Q: The target is a type II toxin-antitoxin system RelE/ParE family toxin from an unclassified Campylobacter.

Target sequence: MRKITYNSRFESEILGIVEFIARRDGFARAEKLYNEIYAKIAKIPYMPFAYRLDPMANDKNTRDLIYKGFVVPFYISSDKIEILGIYKANLWSGGQNYDMP

Starting nanobody: QVQLQESGGGLVQTGGSLRLSCKASGRTSNILLTAWSRQAPGKQREFVASIGSRGGRTYYSGSVKGRFTVSRDNAKETVYLQMNDLKPEDSAVYYCAAFGRPSSEYIGENNSYWGRGTQVTVSS

In silico complex, binder last:
Amino acid sequence: MRKITYNSRFESEILGIVEFIARRDGFARAEKLYNEIYAKIAKIPYMPFAYRLDPMANDKNTRDLIYKGFVVPFYISSDKIEILGIYKANLWSGGQNYDMP
Amino acid sequence: QVQLQESGGGLVQTGGSLRLSCKASGRTSNILLTAWSRQAPGKQREFVASIGSRGGRTYYSGSVKGRFTVSRDNAKETVYLQMNDLKPEDSAVYYCAAFGRPSSEYIGENNSYWGRGTQVTVSS
């Protein structure tokens, strides 16, 4: 199976999300989300091409994990899965139906 | 796996200062973020401050901004919370937490760690 690597952009972005949720909703919810996202990422190497194509990328090796309104783009190489970032889905990010008010 | 131990709590008068320490041990290179929270009797645990292991970026709750400073000493694997201009409302058990990256060597779901807490009491 391909090995997972984490881009520093992803690590910075997920920490920002954790800090935001911890301030708003408490540490328990932040901790749960943090661990759930990493658990979902760990499943990517089983069937990496089953994930949808990233609509912002022009290649078939860039795919999205979508979880609880978060989008986690990743790149599939011959021996690795590189996790590129994480962001909250909205109109400009694509990938999900509207979750706007 | 990471272990965290807080210290430096105690009794202090209003307007005084304390410095809390959060000593990390174990696989500390996996730590991405260390955060302080507090819980007063009858209240929900609330966020106080956080510091990233890279870049050193910091965040503060509105109630402590300008009075508290979070910092890191990498040589000692210790995160500090310098608390100045203390108020009775700051009385609480203070906890540190760490959020770490997963490791292929350790098969666990939980990548967050907590200390046991240290009591801060501010008398009027």

A: All structures and binding outcomes here are computed predictions rather than measurements.

Q: Numbering each chain sequentially, what happens with the nanobody substitutions L32W in CDR1 and P102V and E109T in CDR3?

A: This variant ranks lower than the starting design, which remains the template, meaning the best design so far. In the template, Leu32 rests against target Glu11 and Leu15, Pro102 meets target Tyr6 and Tyr38, and Glu109 only grazes target Asn35. Tryptophan may be too bulky at position 32, but the variant has no reliable pose, and no single substitution can be blamed.

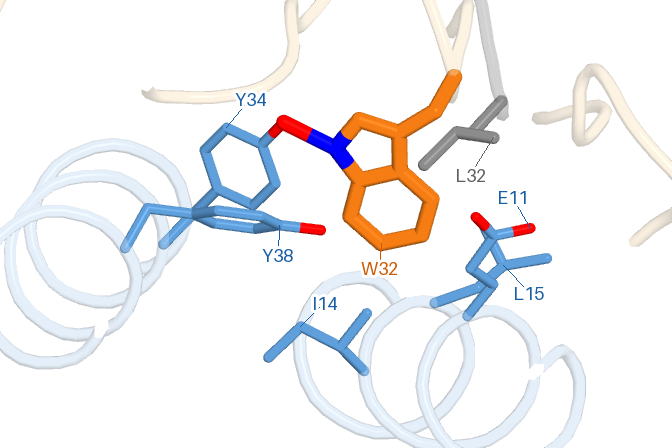
L32W is shown near target Glu11, Leu15 and Tyr34, with the old side chain gray, the new one orange and target residues blue. Dashes in these pictures mark polar contacts in a single prediction; the text follows the consensus of the predictions, so the two can differ.

Q: What about L32N, E109Q and S112Y?

A: The variant scores far below the template. Asparagine puts a polar group where binder Leu32 touches target Leu15, and tyrosine replaces the small CDR3 serine that hydrogen-bonds to target Glu31. Either could spoil the fit, though the modelled complex is too uncertain to tell.

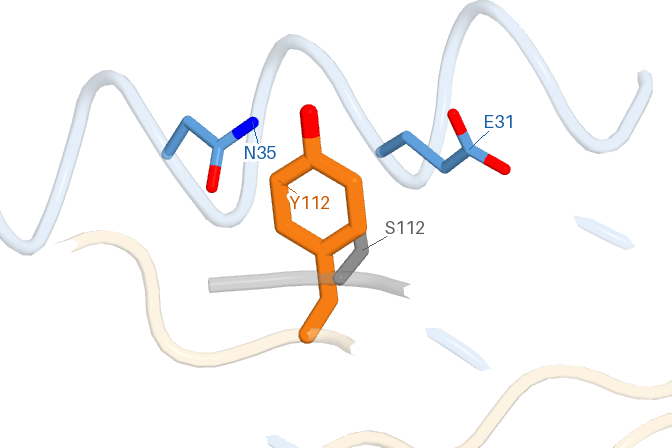
S112Y is shown with target Glu31 and Asn35.

Q: How do P102I, N110H and N111E fare, all in CDR3?

A: Together they rank far lower. The template's Asn110 and Asn111 both hydrogen-bond to target Asn35, the latter through a backbone bond. No dependable pose emerges, but the substitutions may disturb those bonds and bring a negative charge near target Glu31.

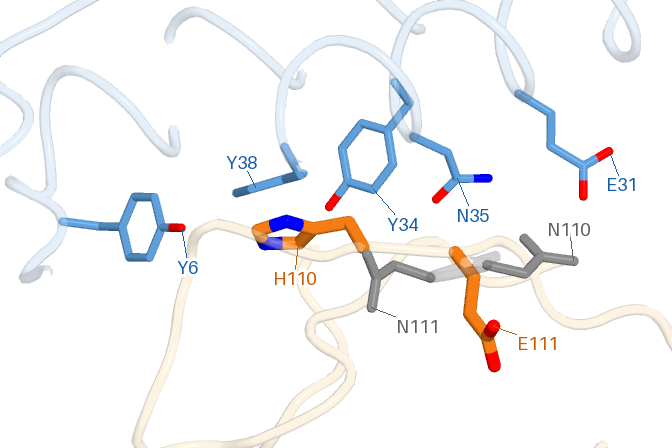
N110H and N111E are laid onto the earlier pose, beside target Glu31, Tyr34 and Asn35.

Q: What does L33F in CDR1 do alone?

A: It scores about level with the template and is not kept. Binder Leu33 contacts target Leu15 and Glu19, whereas phenylalanine reaches Val18, Glu19, Ala22 and Phe27. The pose shifts, however, and binder Ser50 loses its hydrogen bond to target Glu19, among other changes. Gains and losses may cancel.

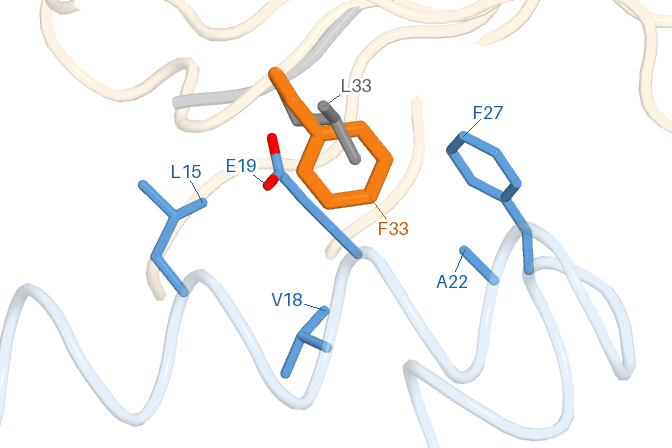
L33F is shown among target Leu15, Val18, Glu19, Ala22 and Phe27, with the old binder laid onto the new pose.

Q: And if L33F comes with G52S in CDR2 and F99L in CDR3?

A: This variant is predicted to bind more tightly and becomes the template. Its Phe33 covers a hydrophobic patch of target Leu15, Val18, Ala22 and Phe27. Binder Leu99 keeps the old phenylalanine's contacts with target Phe27, Glu31 and Tyr34 but not Val18, while binder Ser52 only brushes the target. Since L33F alone makes little difference, the smaller residue at 99 may make room for the new ring, though a contribution from G52S cannot be excluded.

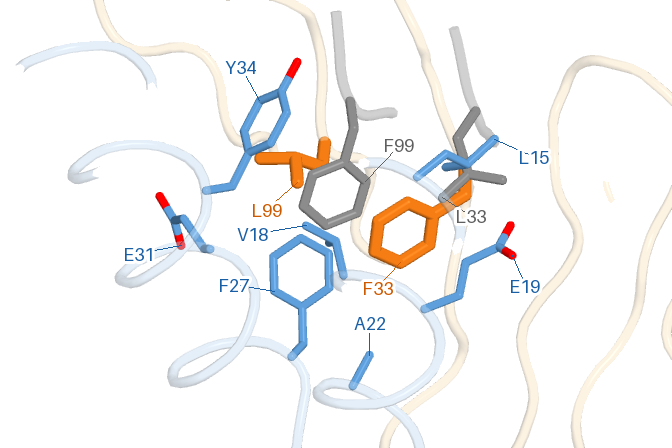
F99L and L33F are shown with target Leu15, Val18, Phe27 and Tyr34.

Q: How does Y59W in CDR2 compare?

A: It ranks lower. Binder Tyr59 lies against both Glu19 and Arg23 of the target, and tryptophan retains only Arg23. The larger ring apparently fits this pair of helix side chains less well.

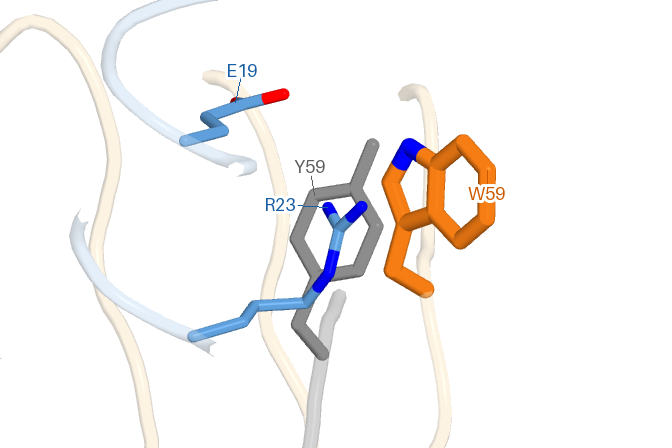
Y59W is shown beside target Glu19 and Arg23.

Q: What comes of G100F with S112H in CDR3?

A: The pair is predicted to bind far more weakly. The template's Gly100 just reaches target Tyr34, and its Ser112 sits against target Phe27 while hydrogen-bonding to Glu31. Rings may crowd these small positions, but there is no trustworthy pose to confirm it.

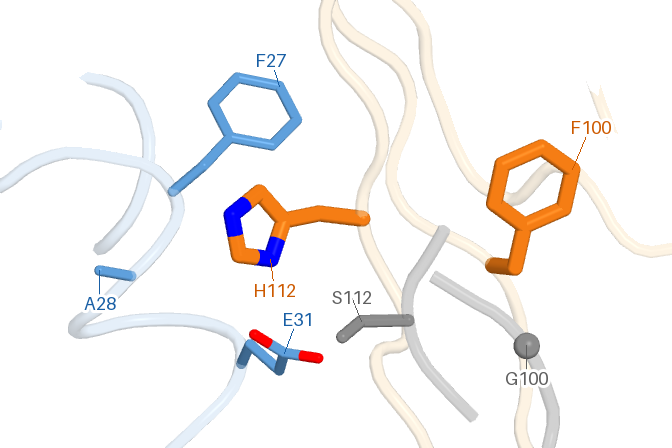
S112H and G100F are shown with target Phe27, Ala28 and Glu31.

Q: And S112N by itself?

A: It scores below the template. Like serine, asparagine touches target Phe27 and Glu31 and hydrogen-bonds to the latter, so the contacts do not explain the drop.

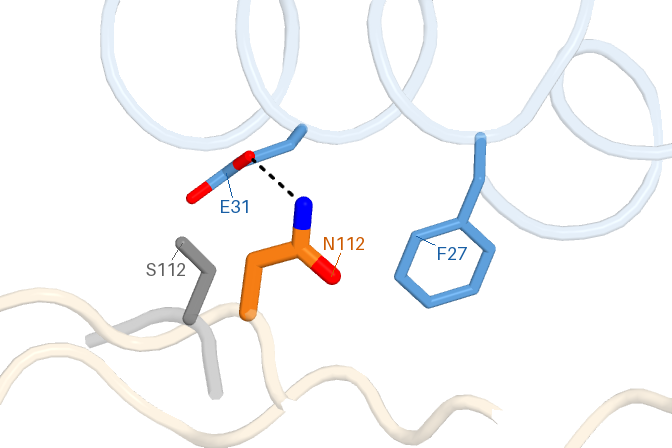
S112N is shown next to target Phe27 and Glu31.

Q: What does L32I do in CDR1?

A: It ranks higher and is carried into the template. Binder Leu32 at this stage contacts only target Tyr34, while isoleucine also reaches Leu15. The two side chains are equal in size, so branching closer to the backbone probably helps bridge these hydrophobic neighbours.

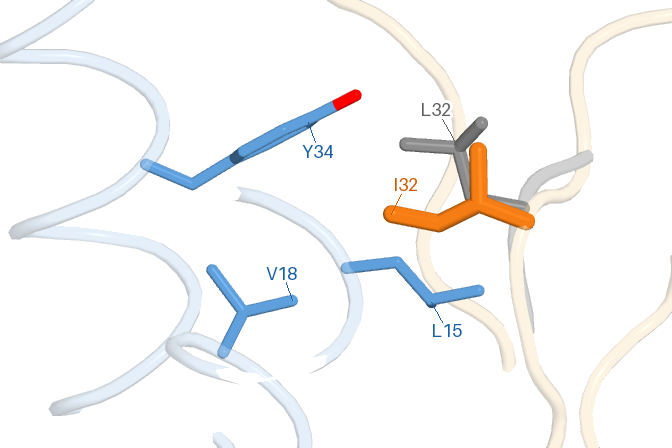
L32I is shown with target Leu15, Val18 and Tyr34.

Q: How about R57L in CDR2?

A: The variant is predicted to bind more weakly. Binder Arg57 forms a salt bridge with target Glu19, whereas uncharged leucine merely skims Glu19 and Arg23. Other contacts rearrange, including a new hydrogen bond from binder Ser52 to that glutamate, but they seem not to make up for the charge pair.

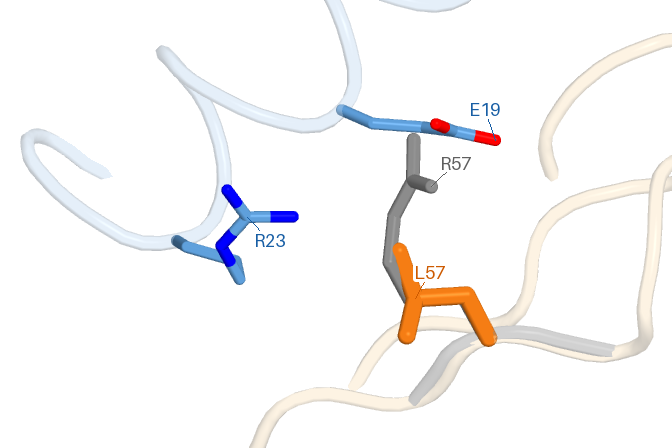
R57L is shown near target Glu19 and Arg23, with the old binder laid onto the new pose.

Q: Where do P102W and S112L leave the design?

A: It ranks lower than the template. Binder Trp102 keeps proline's contacts with target Tyr34 and Tyr38, adding Asn35 and a backbone hydrogen bond to Tyr34. Binder Leu112 bonds to target Glu31 only through the backbone, and binder Phe33 and Leu99 both lose touch with target Phe27. The missing serine hydroxyl or the lost packing may outweigh the additions.

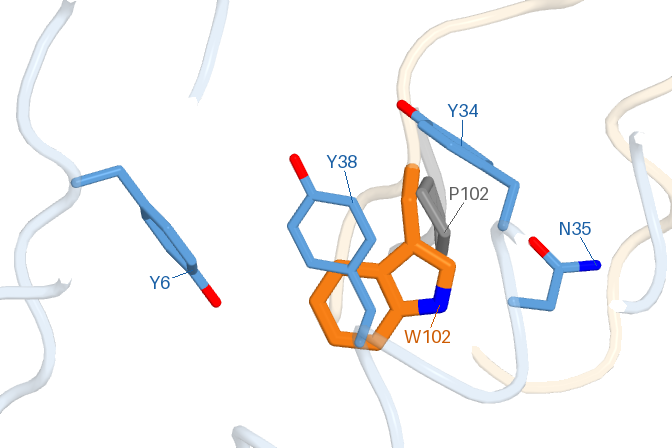
P102W is shown among target Tyr6, Tyr34, Asn35 and Tyr38.

Q: What is the effect of L99G?

A: It scores far below the template. There, binder Leu99 nestles among target Val18, Phe27, Glu31 and Tyr34. The variant cannot be placed with confidence, but removing that side chain probably leaves a central cavity and loosens CDR3.

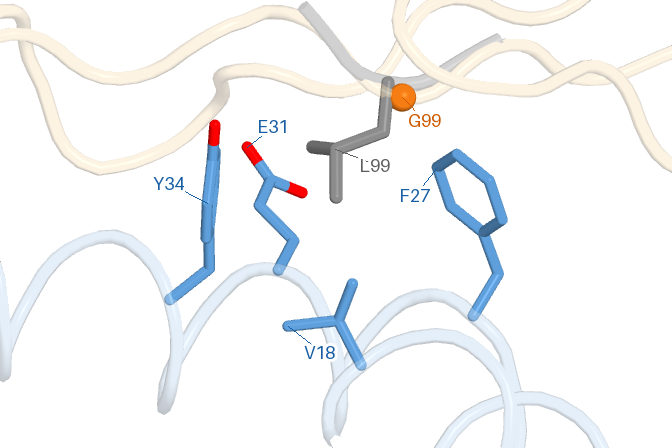
L99G is laid onto the earlier pose, with target Val18, Phe27, Glu31 and Tyr34.

Q: And two tyrosines, F33Y and R57Y?

A: This variant ranks lower. Its Tyr33 touches the same target residues as phenylalanine, but its Tyr57 has no stable contact in place of the salt bridge to target Glu19, and the pose shifts. That agrees with R57L, although a hydroxyl in the hydrophobic patch could also carry a cost.

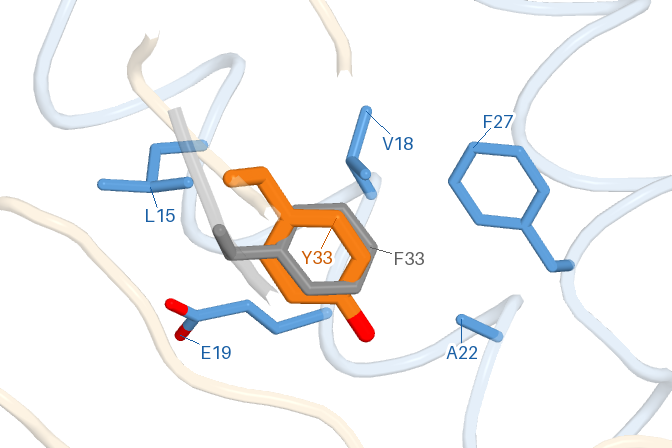
F33Y is shown with target Leu15, Val18, Glu19, Ala22 and Phe27.

Q: What happens with L99P and N111A?

A: The variant is predicted to bind far more weakly. Proline lacks leucine's reach and constrains the backbone, while alanine removes the amide of binder Asn111, which hydrogen-bonds to target Asn35. Both are plausible causes, and no reliable pose is available to examine.

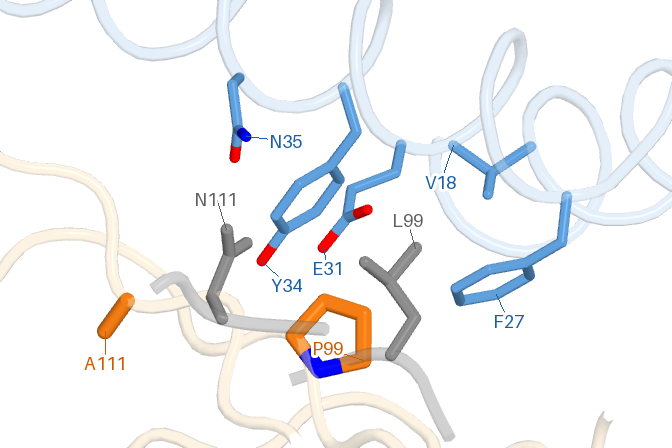
L99P and N111A are shown with target Phe27, Glu31, Tyr34 and Asn35.

Q: How do F33M and F99L's neighbouring isomer at that position, L99I, fare together?

A: They score far below the template. Binder Met33 loses contact with target Leu15, and binder Ile99 with target Val18. The pose shifts, and the hydrogen bond from binder Asn111 to target Asn35 disappears. Both replacements are hydrophobic, which suggests that shape also matters at one or both positions.

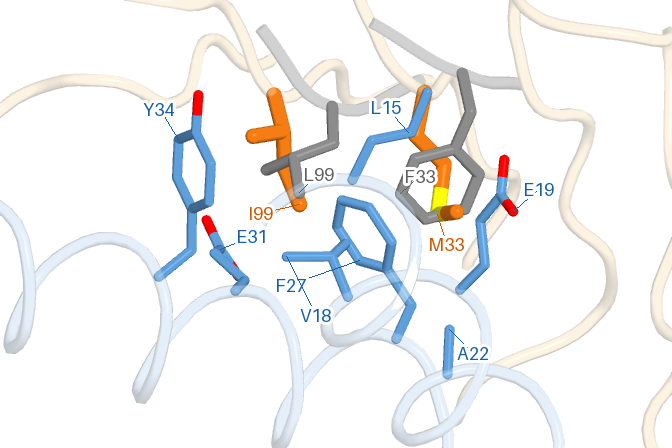
F33M and L99I are shown among target Leu15, Val18, Phe27 and Tyr34.

Q: What about P102V with S103N in CDR3?

A: This variant scores above the template and replaces it. Its Val102 keeps proline's packing against target Tyr34 and Tyr38 and adds a backbone hydrogen bond to Tyr34, perhaps using the amide hydrogen that proline lacks. Binder Phe47 and Ile107 also gain contacts with target Ala22 and Ala39, respectively. Position 103 has no lasting contact before or after, so valine is the likelier contributor, though it is not tested alone.

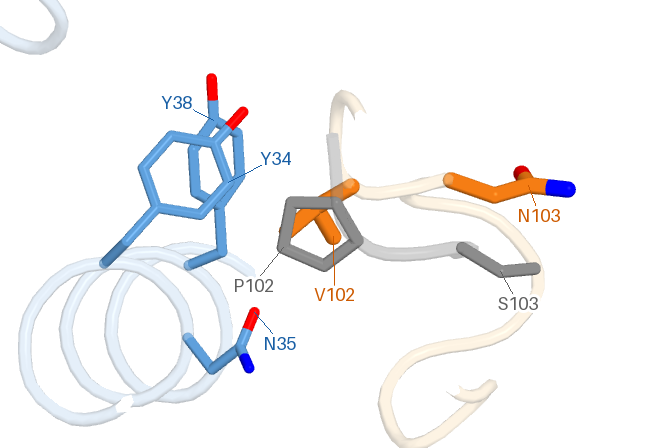
P102V and S103N are shown near target Tyr34, Asn35 and Tyr38.

Q: What follows from A35F in CDR1 with A97I and S104A in CDR3?

A: The combination ranks far lower. The template's Ala97 rests on target Phe27, its Ala35 grazes the same ring, and its Ser104 makes no consistent contact. Larger side chains may fill the space that ring needs, though the variant's pose is unresolved.

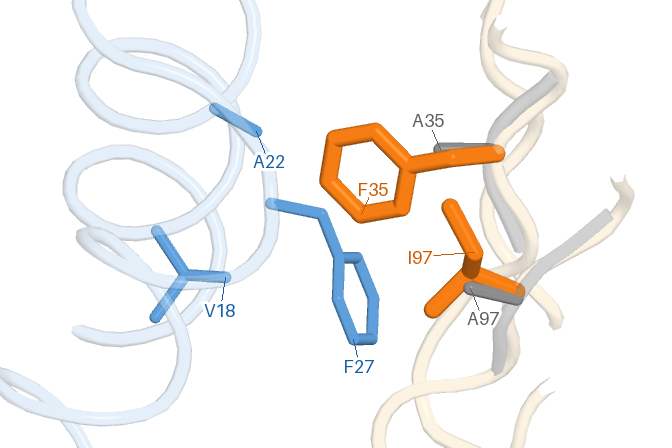
A35F and A97I are laid onto the earlier pose, beside target Val18, Ala22 and Phe27.

Q: And R57F, L99K and R101I?

A: This variant is predicted to bind far more weakly. It removes the arginines behind the salt bridges from binder Arg57 to target Glu19 and from binder Arg101 to target Glu11. It also puts a charge where leucine meets target Phe27 and Tyr34. Any of these could hurt, and no credible pose emerges.

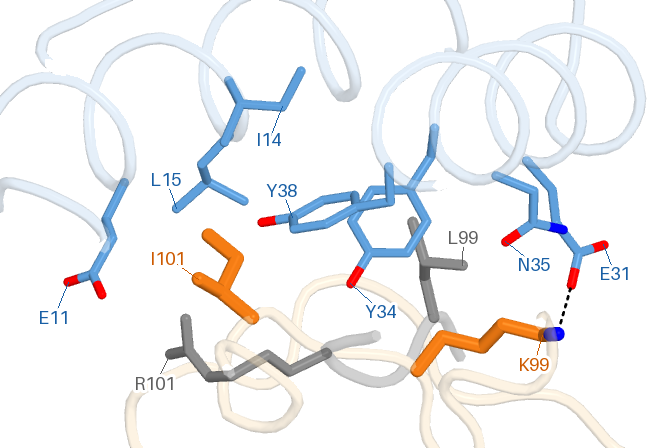
L99K and R101I are shown with target Glu11, Leu15, Glu31 and Tyr34.

Q: Which design is best overall?

A: The one carrying L32I, L33F, G52S, F99L, P102V and S103N. It ranks far higher than the starting nanobody, and its interface is predicted with confidence.

Final sequence: QVQLQESGGGLVQTGGSLRLSCKASGRTSNIIFTAWSRQAPGKQREFVASISSRGGRTYYSGSVKGRFTVSRDNAKETVYLQMNDLKPEDSAVYYCAALGRVNSEYIGENNSYWGRGTQVTVSS

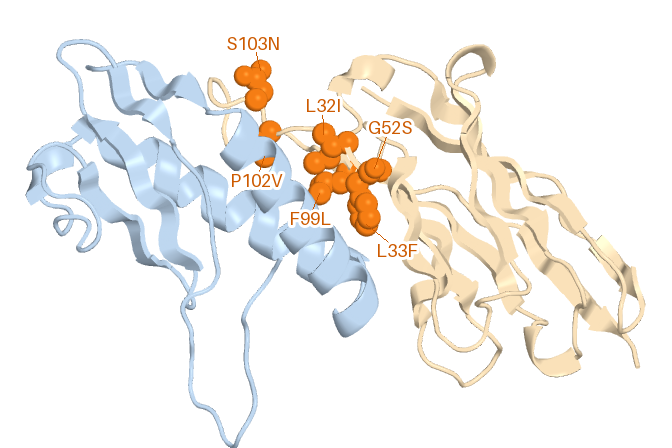
The whole final complex is shown with the target pale blue, the binder pale orange and side chains that differ from the start as orange spheres.

Q: What does this target want from a binder?

A: The predictions favor closely fitted hydrophobic side chains against its helices. Binder Ile32, Phe33 and Leu99 together cover target Leu15, Val18, Ala22, Phe27 and Tyr34. Binder Val102 extends that packing to target Tyr38 and adds a backbone hydrogen bond, with binder Phe47, Tyr59, Ile107 and Trp114 supplying further contact.

Around this core, they favor matching polar partners: binder Arg57 and Arg101 opposite target Glu19 and Glu11, binder Asn111 at target Asn35, and the small binder Ser112 at target Glu31.

They disfavor losing the charge at binder position 57, stripping the side chain at 99, and enlarging 59 or 112. Bulk at 35, 97 and 100 also looks unfavorable, although that evidence comes only from combined substitutions.